Q: The target is Cmr5, a CRISPR type III-B protein from Pseudomonadota, possibly just one domain of it: MQTLQQLRAKHALQKVQELVPLREGDKHKARASELPFMIHANGLGQAAAFFRSKDKDGYPEVYAVLDSWLRSEGRPFSGKPDLLTAITTCDMHTYRLAQAEAMHYMDWVKKFAKAYL

The starting binder is a nanobody, numbered sequentially along its chain: QVQLVESGGGLVQAGGSLRLSCAASGRTSDIDTMAWFRQAPGKEREFVAAVGRRGNTNYADSVKGRFTISRDNAKNTVFLQMNSLKPEDTAVYYCAARLYFSRRLSEDYFQYWGQGTQVTVSS

Here is the predicted structure of the unmutated complex.
């Protein structure tokens, strides 16, 4: 039995380690710092849409990291086909839970990106 | 972690057909795109076909109209139906996967690879 913080950290570490072989560490670190800032400043929907609109420079990989967590079992978007579909079809309560959860999770991703990338 | 295992390769005469399969295991719910690449002797590995999470497909010009890629998300399996085979299609065929969206189709944008299956087309 693990705490929610341990589950966030475990998932984030695995996802960050999967980025190492891509050899784009500087870009991944930058995007991992930018995404939580954009969620705080502009909200989850705008931040996710912006990241999804890019096809290089670490945006797709970091979008996928957050997407993976929020759709995992027990998380706000469990069972949804992708992050943007979940964001545009969920109710306000679920949206607010997902945004808060994204901030908690991305803090781990940012820290592990600095440590390992 | 994602593991990929190809099957279905073999020897076939020109004009014939062959169906390749690639089974994915591990963290398969994270897979965004599955693809086939091939490498002929003495050549660089080249893109053949890809299919995304929503069923969108892409094909190399050299195989359009002859090859069809499809994906069974429930079984985490991708297929390549190869019709009207030519000797030029002779190669080791590799299954590949990535966990993120991209419009790019070069091998550098794929994270996981199978060991390959030989396809030989005799004239």
């Amino acid at each position: 039995m693990q705490t929610l913080q341990q589950l966030r950290a475990k998932h984030a570490l695995q996802k960050v380690q999967e980025l190492v072989p891509l050899r784009e560490g500087d870009k991944h670190k930058a995007r991992a710092s930018e995404l939580p800032f954009m969620i705080h400043a502009n909200g989850l929907g705008q931040a996710a849409a912006f990241f999804r609109s890019k096809d290089k420079d670490g945006y797709p990989e970091v979008y996928a990291v957050l997407d993976s967590w929020l759709r995992s079992e027990g998380r706000p978007f469990s069972g949804k086909p992708d992050l943007l579909t979940a964001i545009t079809t969920c109710d306000m309560h679920t949206y607010r839970l997902a945004q808060a959860e994204a901030m908690h999770y991305m803090d781990w991703v940012k820290k592990f990106a600095k440590a390992y990338l | 972690q994602v593991q990929l295992v190809e099957s279905g390769g073999g020897l076939v005469q020109a004009g014939g057909s062959l169906r390749l399969s690639c089974a994915a295991s591990g963290r398969t719910s994270d897979i965004d795109t599955m693809a086939w690449f091939r490498q002929a002797p003495g050549k660089e590995r080249e893109f053949v076909a890809a299919v995304g999470r929503r069923g969108n497909t892409n094909y190399a010009d050299s195989v359009k109209g002859r090859f069809t890629i499809s994906r069974d998300n429930a079984k985490n399996t991708v297929f390549l139906q190869m019709n009207s085979l030519k000797p030029e299609d002779t190669a080791v065929y590799y299954c590949a996967a990535r966990l993120y969206f991209s419009r790019r189709l070069s091998e550098d944008y794929f994270q996981y690879w199978g060991q390959g299956t030989q396809v030989t087309v005799s004239s």

Where do they meet?

A: On a largely helical, charge-rich face of the target. Binder CDR1 reaches target H11, Q14, K15 and S68, while CDR2 lies by D67, R71, D82 and T85. CDR3 covers target R52, P60 and E61 and the loop carrying D55 and K56. Every structure and outcome here is computed, and none is measured. Each variant is built on and compared with the template, the best design so far.

Q: Is the Y100M variant, in CDR3, predicted to bind more tightly than the template?

A: No, far more weakly. Binder Y100 rests against target P60 and E61, whereas the methionine version has no reliable placement. A flat ring probably suits the proline better than a flexible chain does.

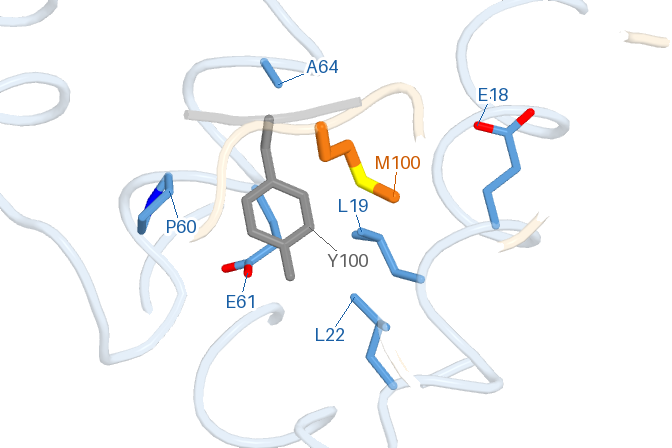
Y100M near target L22, P60 and E61, with the old side chain gray, the new one orange and target residues blue. Only one of the repeated predictions is pictured each time, with dashes for its possible hydrogen bonds; the discussion ignores those that don't recur across predictions.

Q: Imagine the template with F101W next door. How would its affinity compare?

A: Predicted affinity is roughly unchanged, so the template stays. Phenylalanine lies against target R52, and tryptophan keeps that contact while reaching D55. There seems to be room for a larger ring, but little reward.

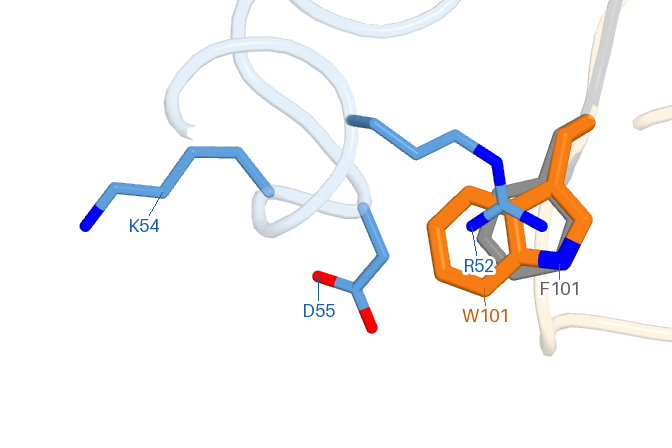
F101W beside target R52, K54 and D55.

Q: True or false: with R53F in CDR2, the binder no longer binds as well.

A: True, predicted binding falls sharply, and no convincing pose remains. Binder R53 forms a salt bridge with target D67, despite the like-charged R71 nearby. Phenylalanine cannot supply that pairing, which may explain the drop.

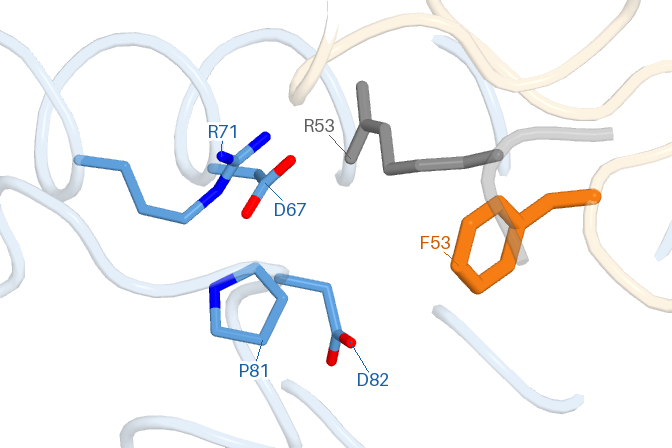
R53F beside target D67, R71 and D82.

Q: Is R104W, in CDR3, predicted to be the better binder?

A: No, it is predicted to be much worse, with its placement uncertain. Binder R104 sits near target K56, another positive charge, yet removing that apparent repulsion does not help. The bulky ring may fit this loop poorly.

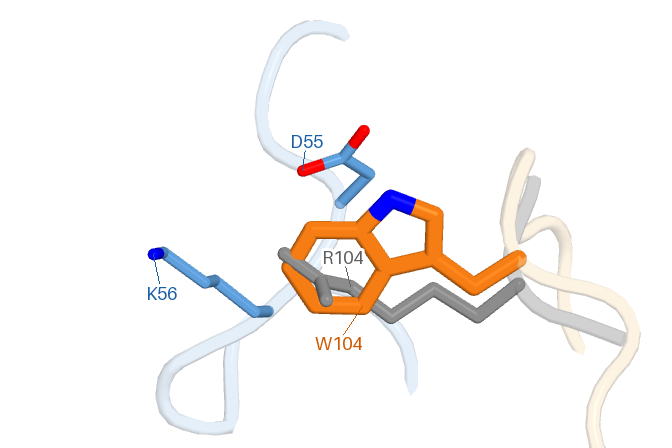
R104W beside target D55 and K56.

Q: Does R53G bind more tightly?

A: No, modelled binding is far weaker, again without a trustworthy pose. Glycine, like phenylalanine, gives up the bridge to target D67. With both small and large replacements failing, arginine's charge or reach looks important.

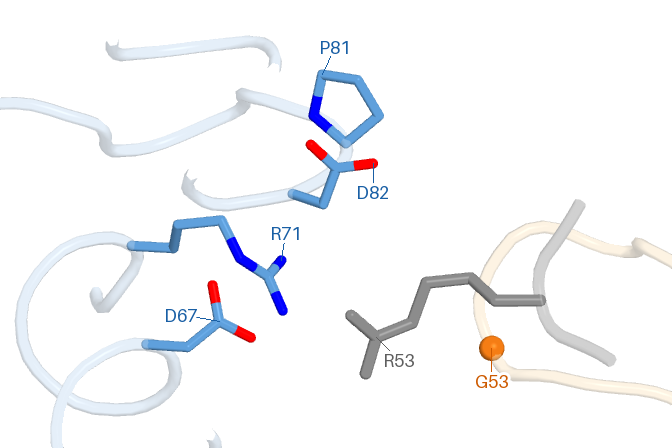
R53G near target D67, R71 and D82.

Q: Suppose the only swap is R103G in CDR3. How would affinity compare?

A: Expected affinity is much lower, and the complex is poorly defined. Glycine removes the salt bridge from binder R103 to target D55, and may also loosen the binder's loop.

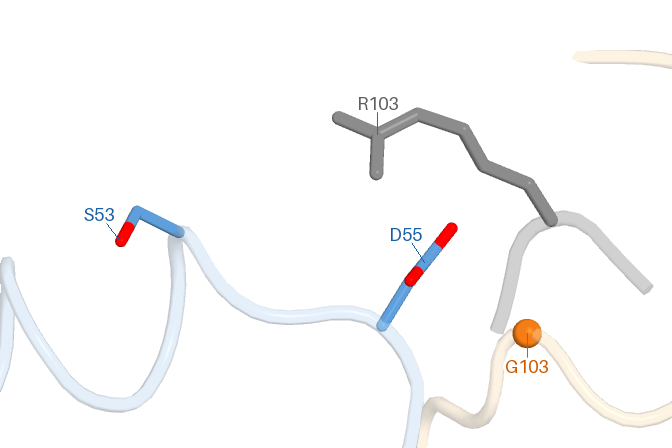
R103G near target S53 and D55.

Q: True or false: R27Q/Y100F, spanning CDR1 and CDR3, weakens binding.

A: False, it is predicted to bind better and becomes the template. Binder Q27 keeps arginine's hydrogen bond to target Q14 but drops the one to H11. F100 still covers target P60 and E61 and adds L22, a plausible hydrophobic match for a ring without its hydroxyl. Binder Q111 and Y112 also gain hydrogen bonds to target E18, the former through that residue's backbone. Neither swap appears alone, so the credit cannot be divided.

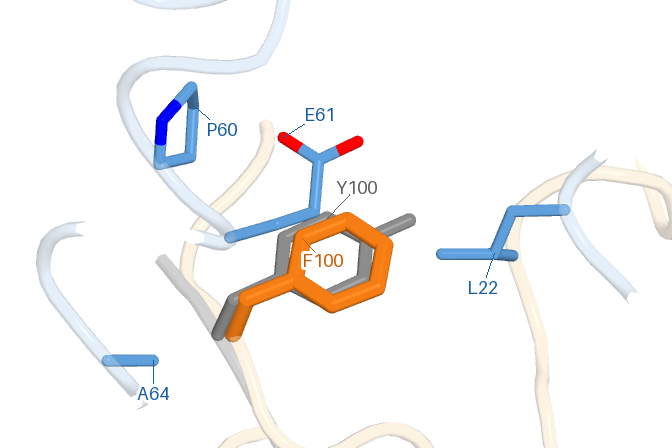
The Y100F swap beside target L22, P60, E61 and A64.

Q: Is R104Y predicted to improve on this template?

A: No, it is predicted to be worse. Binder R104 now only grazes target K56, while tyrosine settles against D55. The contacts do not explain the loss, though both aromatic swaps here remove a positive charge near that aspartate.

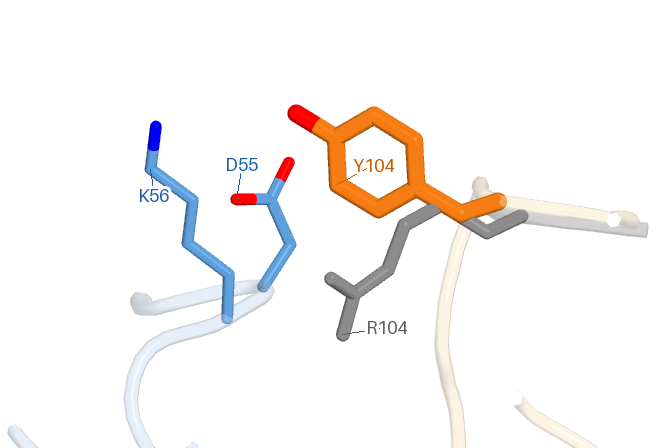
R104Y beside target D55 and K56.

Q: Does S29G/F100E, in CDR1 and CDR3, tighten binding?

A: No, predicted binding is far weaker, with no dependable pose. Binder S29 only brushes target R71, but F100 lies against L22, P60 and E61. Replacing the ring with an acid beside E61 is the likelier culprit, although the glycine may contribute.

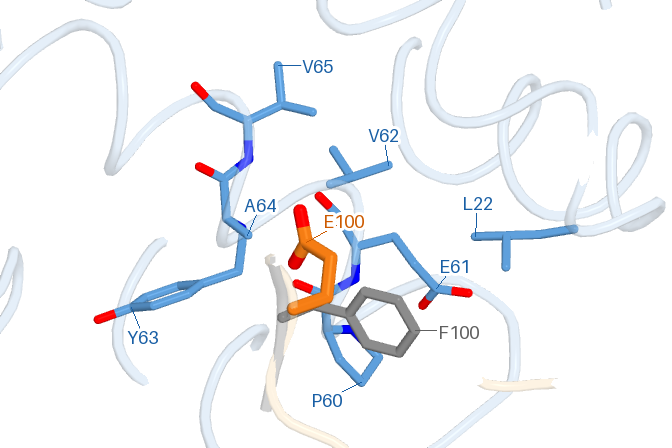
F100E, with the variant laid onto the earlier design's pose, near target L22, P60 and E61.

Q: Imagine R103K alone. How would its affinity compare?

A: Predicted affinity is higher, and this becomes the template. Arginine's salt bridge with target D55 dwindles to a faint touch from lysine, while binder S29 gains a backbone hydrogen bond to target R71. These contacts do not clearly explain the gain. Given the glycine result, a long, positive side chain may matter more than the bridge itself.

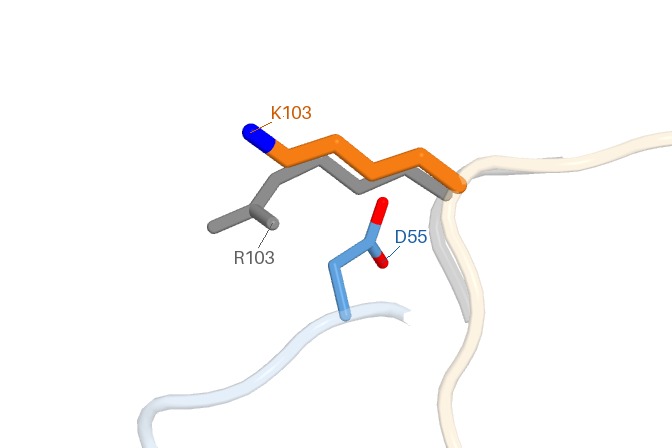
R103K beside target D55.

Q: True or false: with K103Y/D108W, both in CDR3, the binder binds less well.

A: True, far less well by prediction, and its position becomes uncertain. In the template, binder K103 only skims target D55, and D108 only skims L22. Two large rings replacing two charges could disturb the loop, but either swap might be responsible.

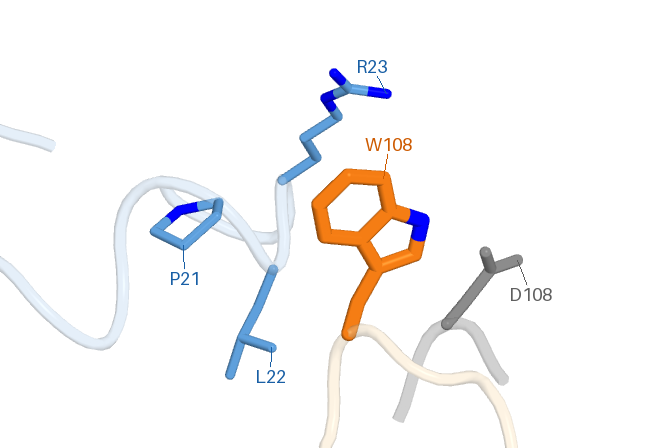
The D108W swap near target P21, L22 and R23.

Q: Is D30Y, in CDR1, predicted to be the better binder?

A: No, it is predicted to be far worse and finds no credible pose. Binder D30 makes a salt bridge with target K15 and a hydrogen bond to S68. Tyrosine removes the charge and adds bulk where a small acid apparently fits.

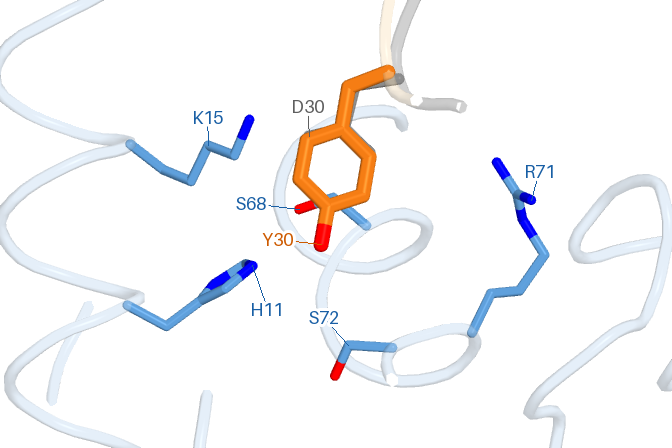
D30Y among target K15, S68 and R71.

Q: Does Q27L bind more tightly?

A: No, computed binding is weaker. Leucine cannot make glutamine's hydrogen bond to target Q14 and hardly reaches it. Binder S29 and D30 also lose hydrogen bonds to target R71 and S68, although S102 gains one to D55. A polar side chain seems preferable here.

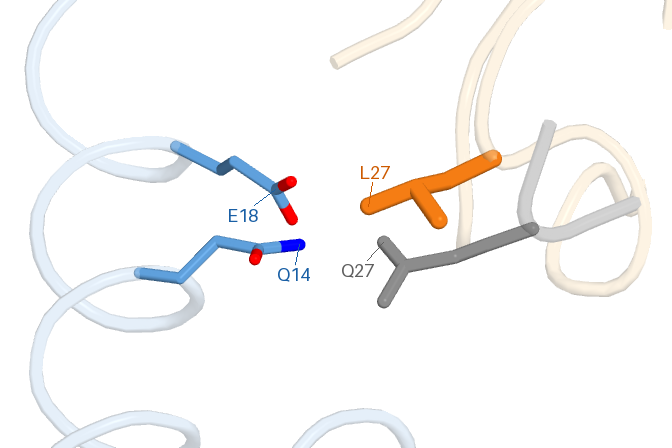
Q27L beside target Q14 and E18.

Q: Picture the template with S102A in CDR3. How would affinity compare?

A: It is predicted to be much lower. Serine and alanine alike make only glancing contact with target D55, and binder S29 loses its backbone hydrogen bond to target R71. That hardly accounts for so large a drop. The serine hydroxyl may help shape the loop.

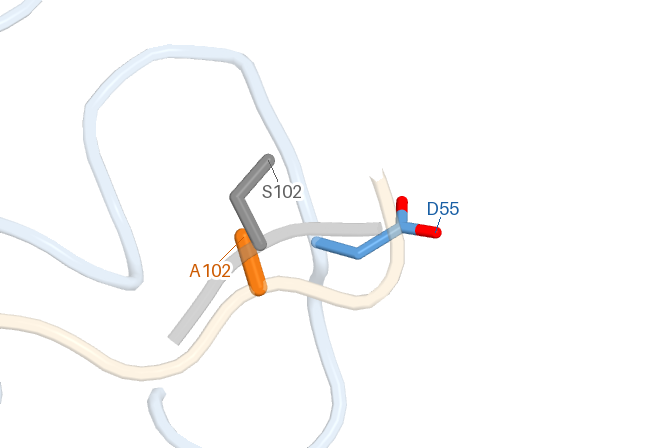
S102A beside target D55.

Q: True or false: R53G/F100H binds less well than the template.

A: True, predicted binding is far poorer, with no settled pose. Binder R53 now lies near target R71 without its earlier D67 bridge, and F100 covers L22, P60 and E61. R53G is already damaging alone in the starting design, so this says little about histidine.

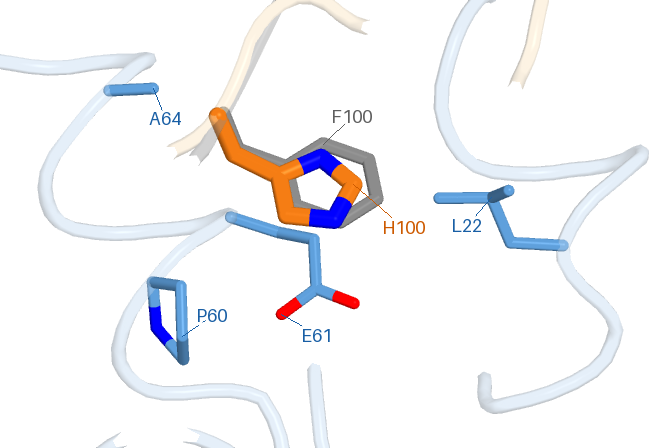
The F100H swap beside target L22, P60 and E61.

Q: Is F101D predicted to be the better binder?

A: Yes, it is predicted better and becomes the template. Aspartate stays against target R52 and adds a salt bridge that neither phenylalanine nor tryptophan can make, which probably drives the gain. Binder L99 now leans on target E18, and S102 hydrogen bonds to D55, while S29 and D30 lose their hydrogen bonds to R71 and S68.

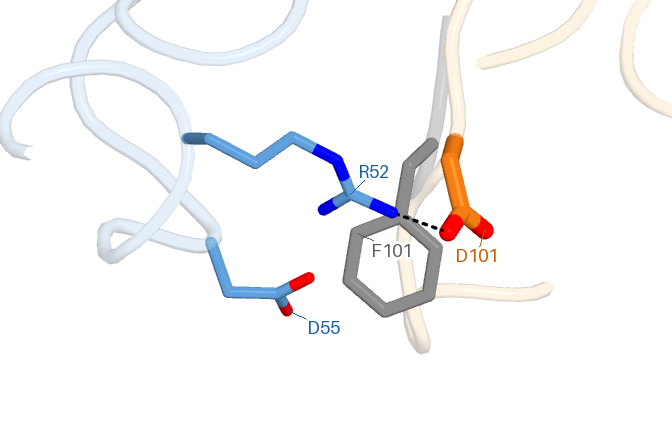
F101D beside target R52 and D55.

Q: Does Y109F, in CDR3, bind more tightly?

A: No, predicted binding is essentially unchanged, and the template stays. Tyrosine lightly touches target L22 and E24, and phenylalanine only L22. Binder D30 regains its hydrogen bond to target S68, while L99 slips off E18. The hydroxyl appears dispensable.

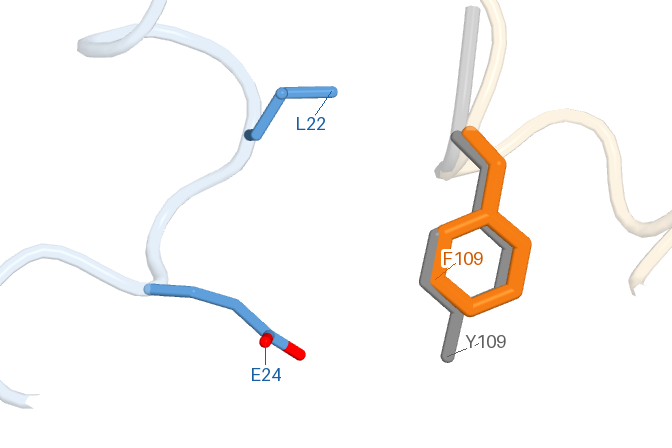
Y109F near target L22 and E24.

Q: Imagine L99W, also in CDR3. How would its affinity compare?

A: Expected affinity is lower. Leucine rests on target E18, while tryptophan hydrogen bonds to it and spreads across K15, L19, A64 and V65 too. Binder S29 and D30 recover their hydrogen bonds, and K103 bridges to target D55. However, binder Q1 and Q27 lose hydrogen bonds to target E18 and Q14, and F100 leaves P60. The big ring may shift the binder off more valuable contacts.

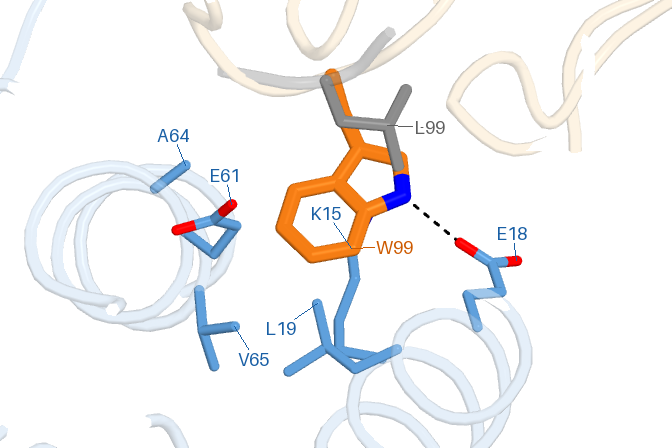
L99W among target K15, E18, L19, A64 and V65.

Q: Which design is best overall?

A: The one carrying R27Q/Y100F/F101D/R103K. It is predicted to bind far better than the start, with a confidently modelled interface: QVQLVESGGGLVQAGGSLRLSCAASGQTSDIDTMAWFRQAPGKEREFVAAVGRRGNTNYADSVKGRFTISRDNAKNTVFLQMNSLKPEDTAVYYCAARLFDSKRLSEDYFQYWGQGTQVTVSS

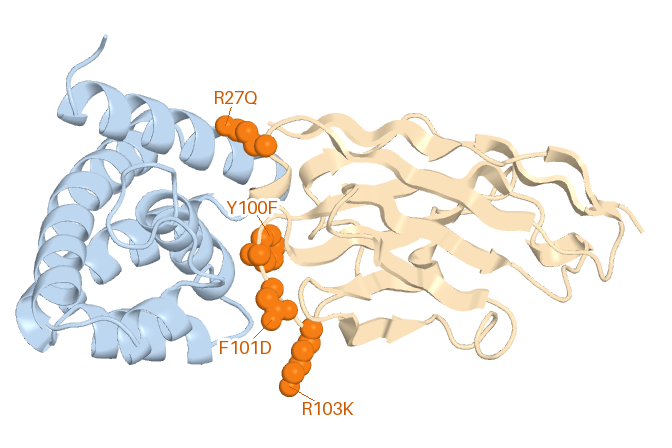
The whole final complex, with the target pale blue, the binder pale orange and the side chains that differ from the start as orange spheres.

Q: What does this target want from a binder?

A: The predictions favor a CDR3 with a phenyl ring at 100 against target L22, P60 and E61, and an acid at 101 paired with R52. Along the target's D55 and K56 loop, they favor serine at 102, lysine at 103 and arginine at 104. Serine hydrogen bonds to D55, while lysine and arginine hydrogen bond to it through backbone atoms. Target E18 is met by binder L99, Q111, Y112 and the backbone of Q1.

In CDR1, the predictions favor a polar residue at 27 for target Q14 and aspartate at 30 for K15. They also favor keeping R53 in CDR2, though its final contacts do not show why.

They disfavor aromatic rings at 30, 53, 99 and 104, glycine at 53 and 103, leucine at 27, methionine at 100 and alanine at 102. On this face, matched charges and hydrogen bonds around a well-placed ring are predicted to serve better than added bulk.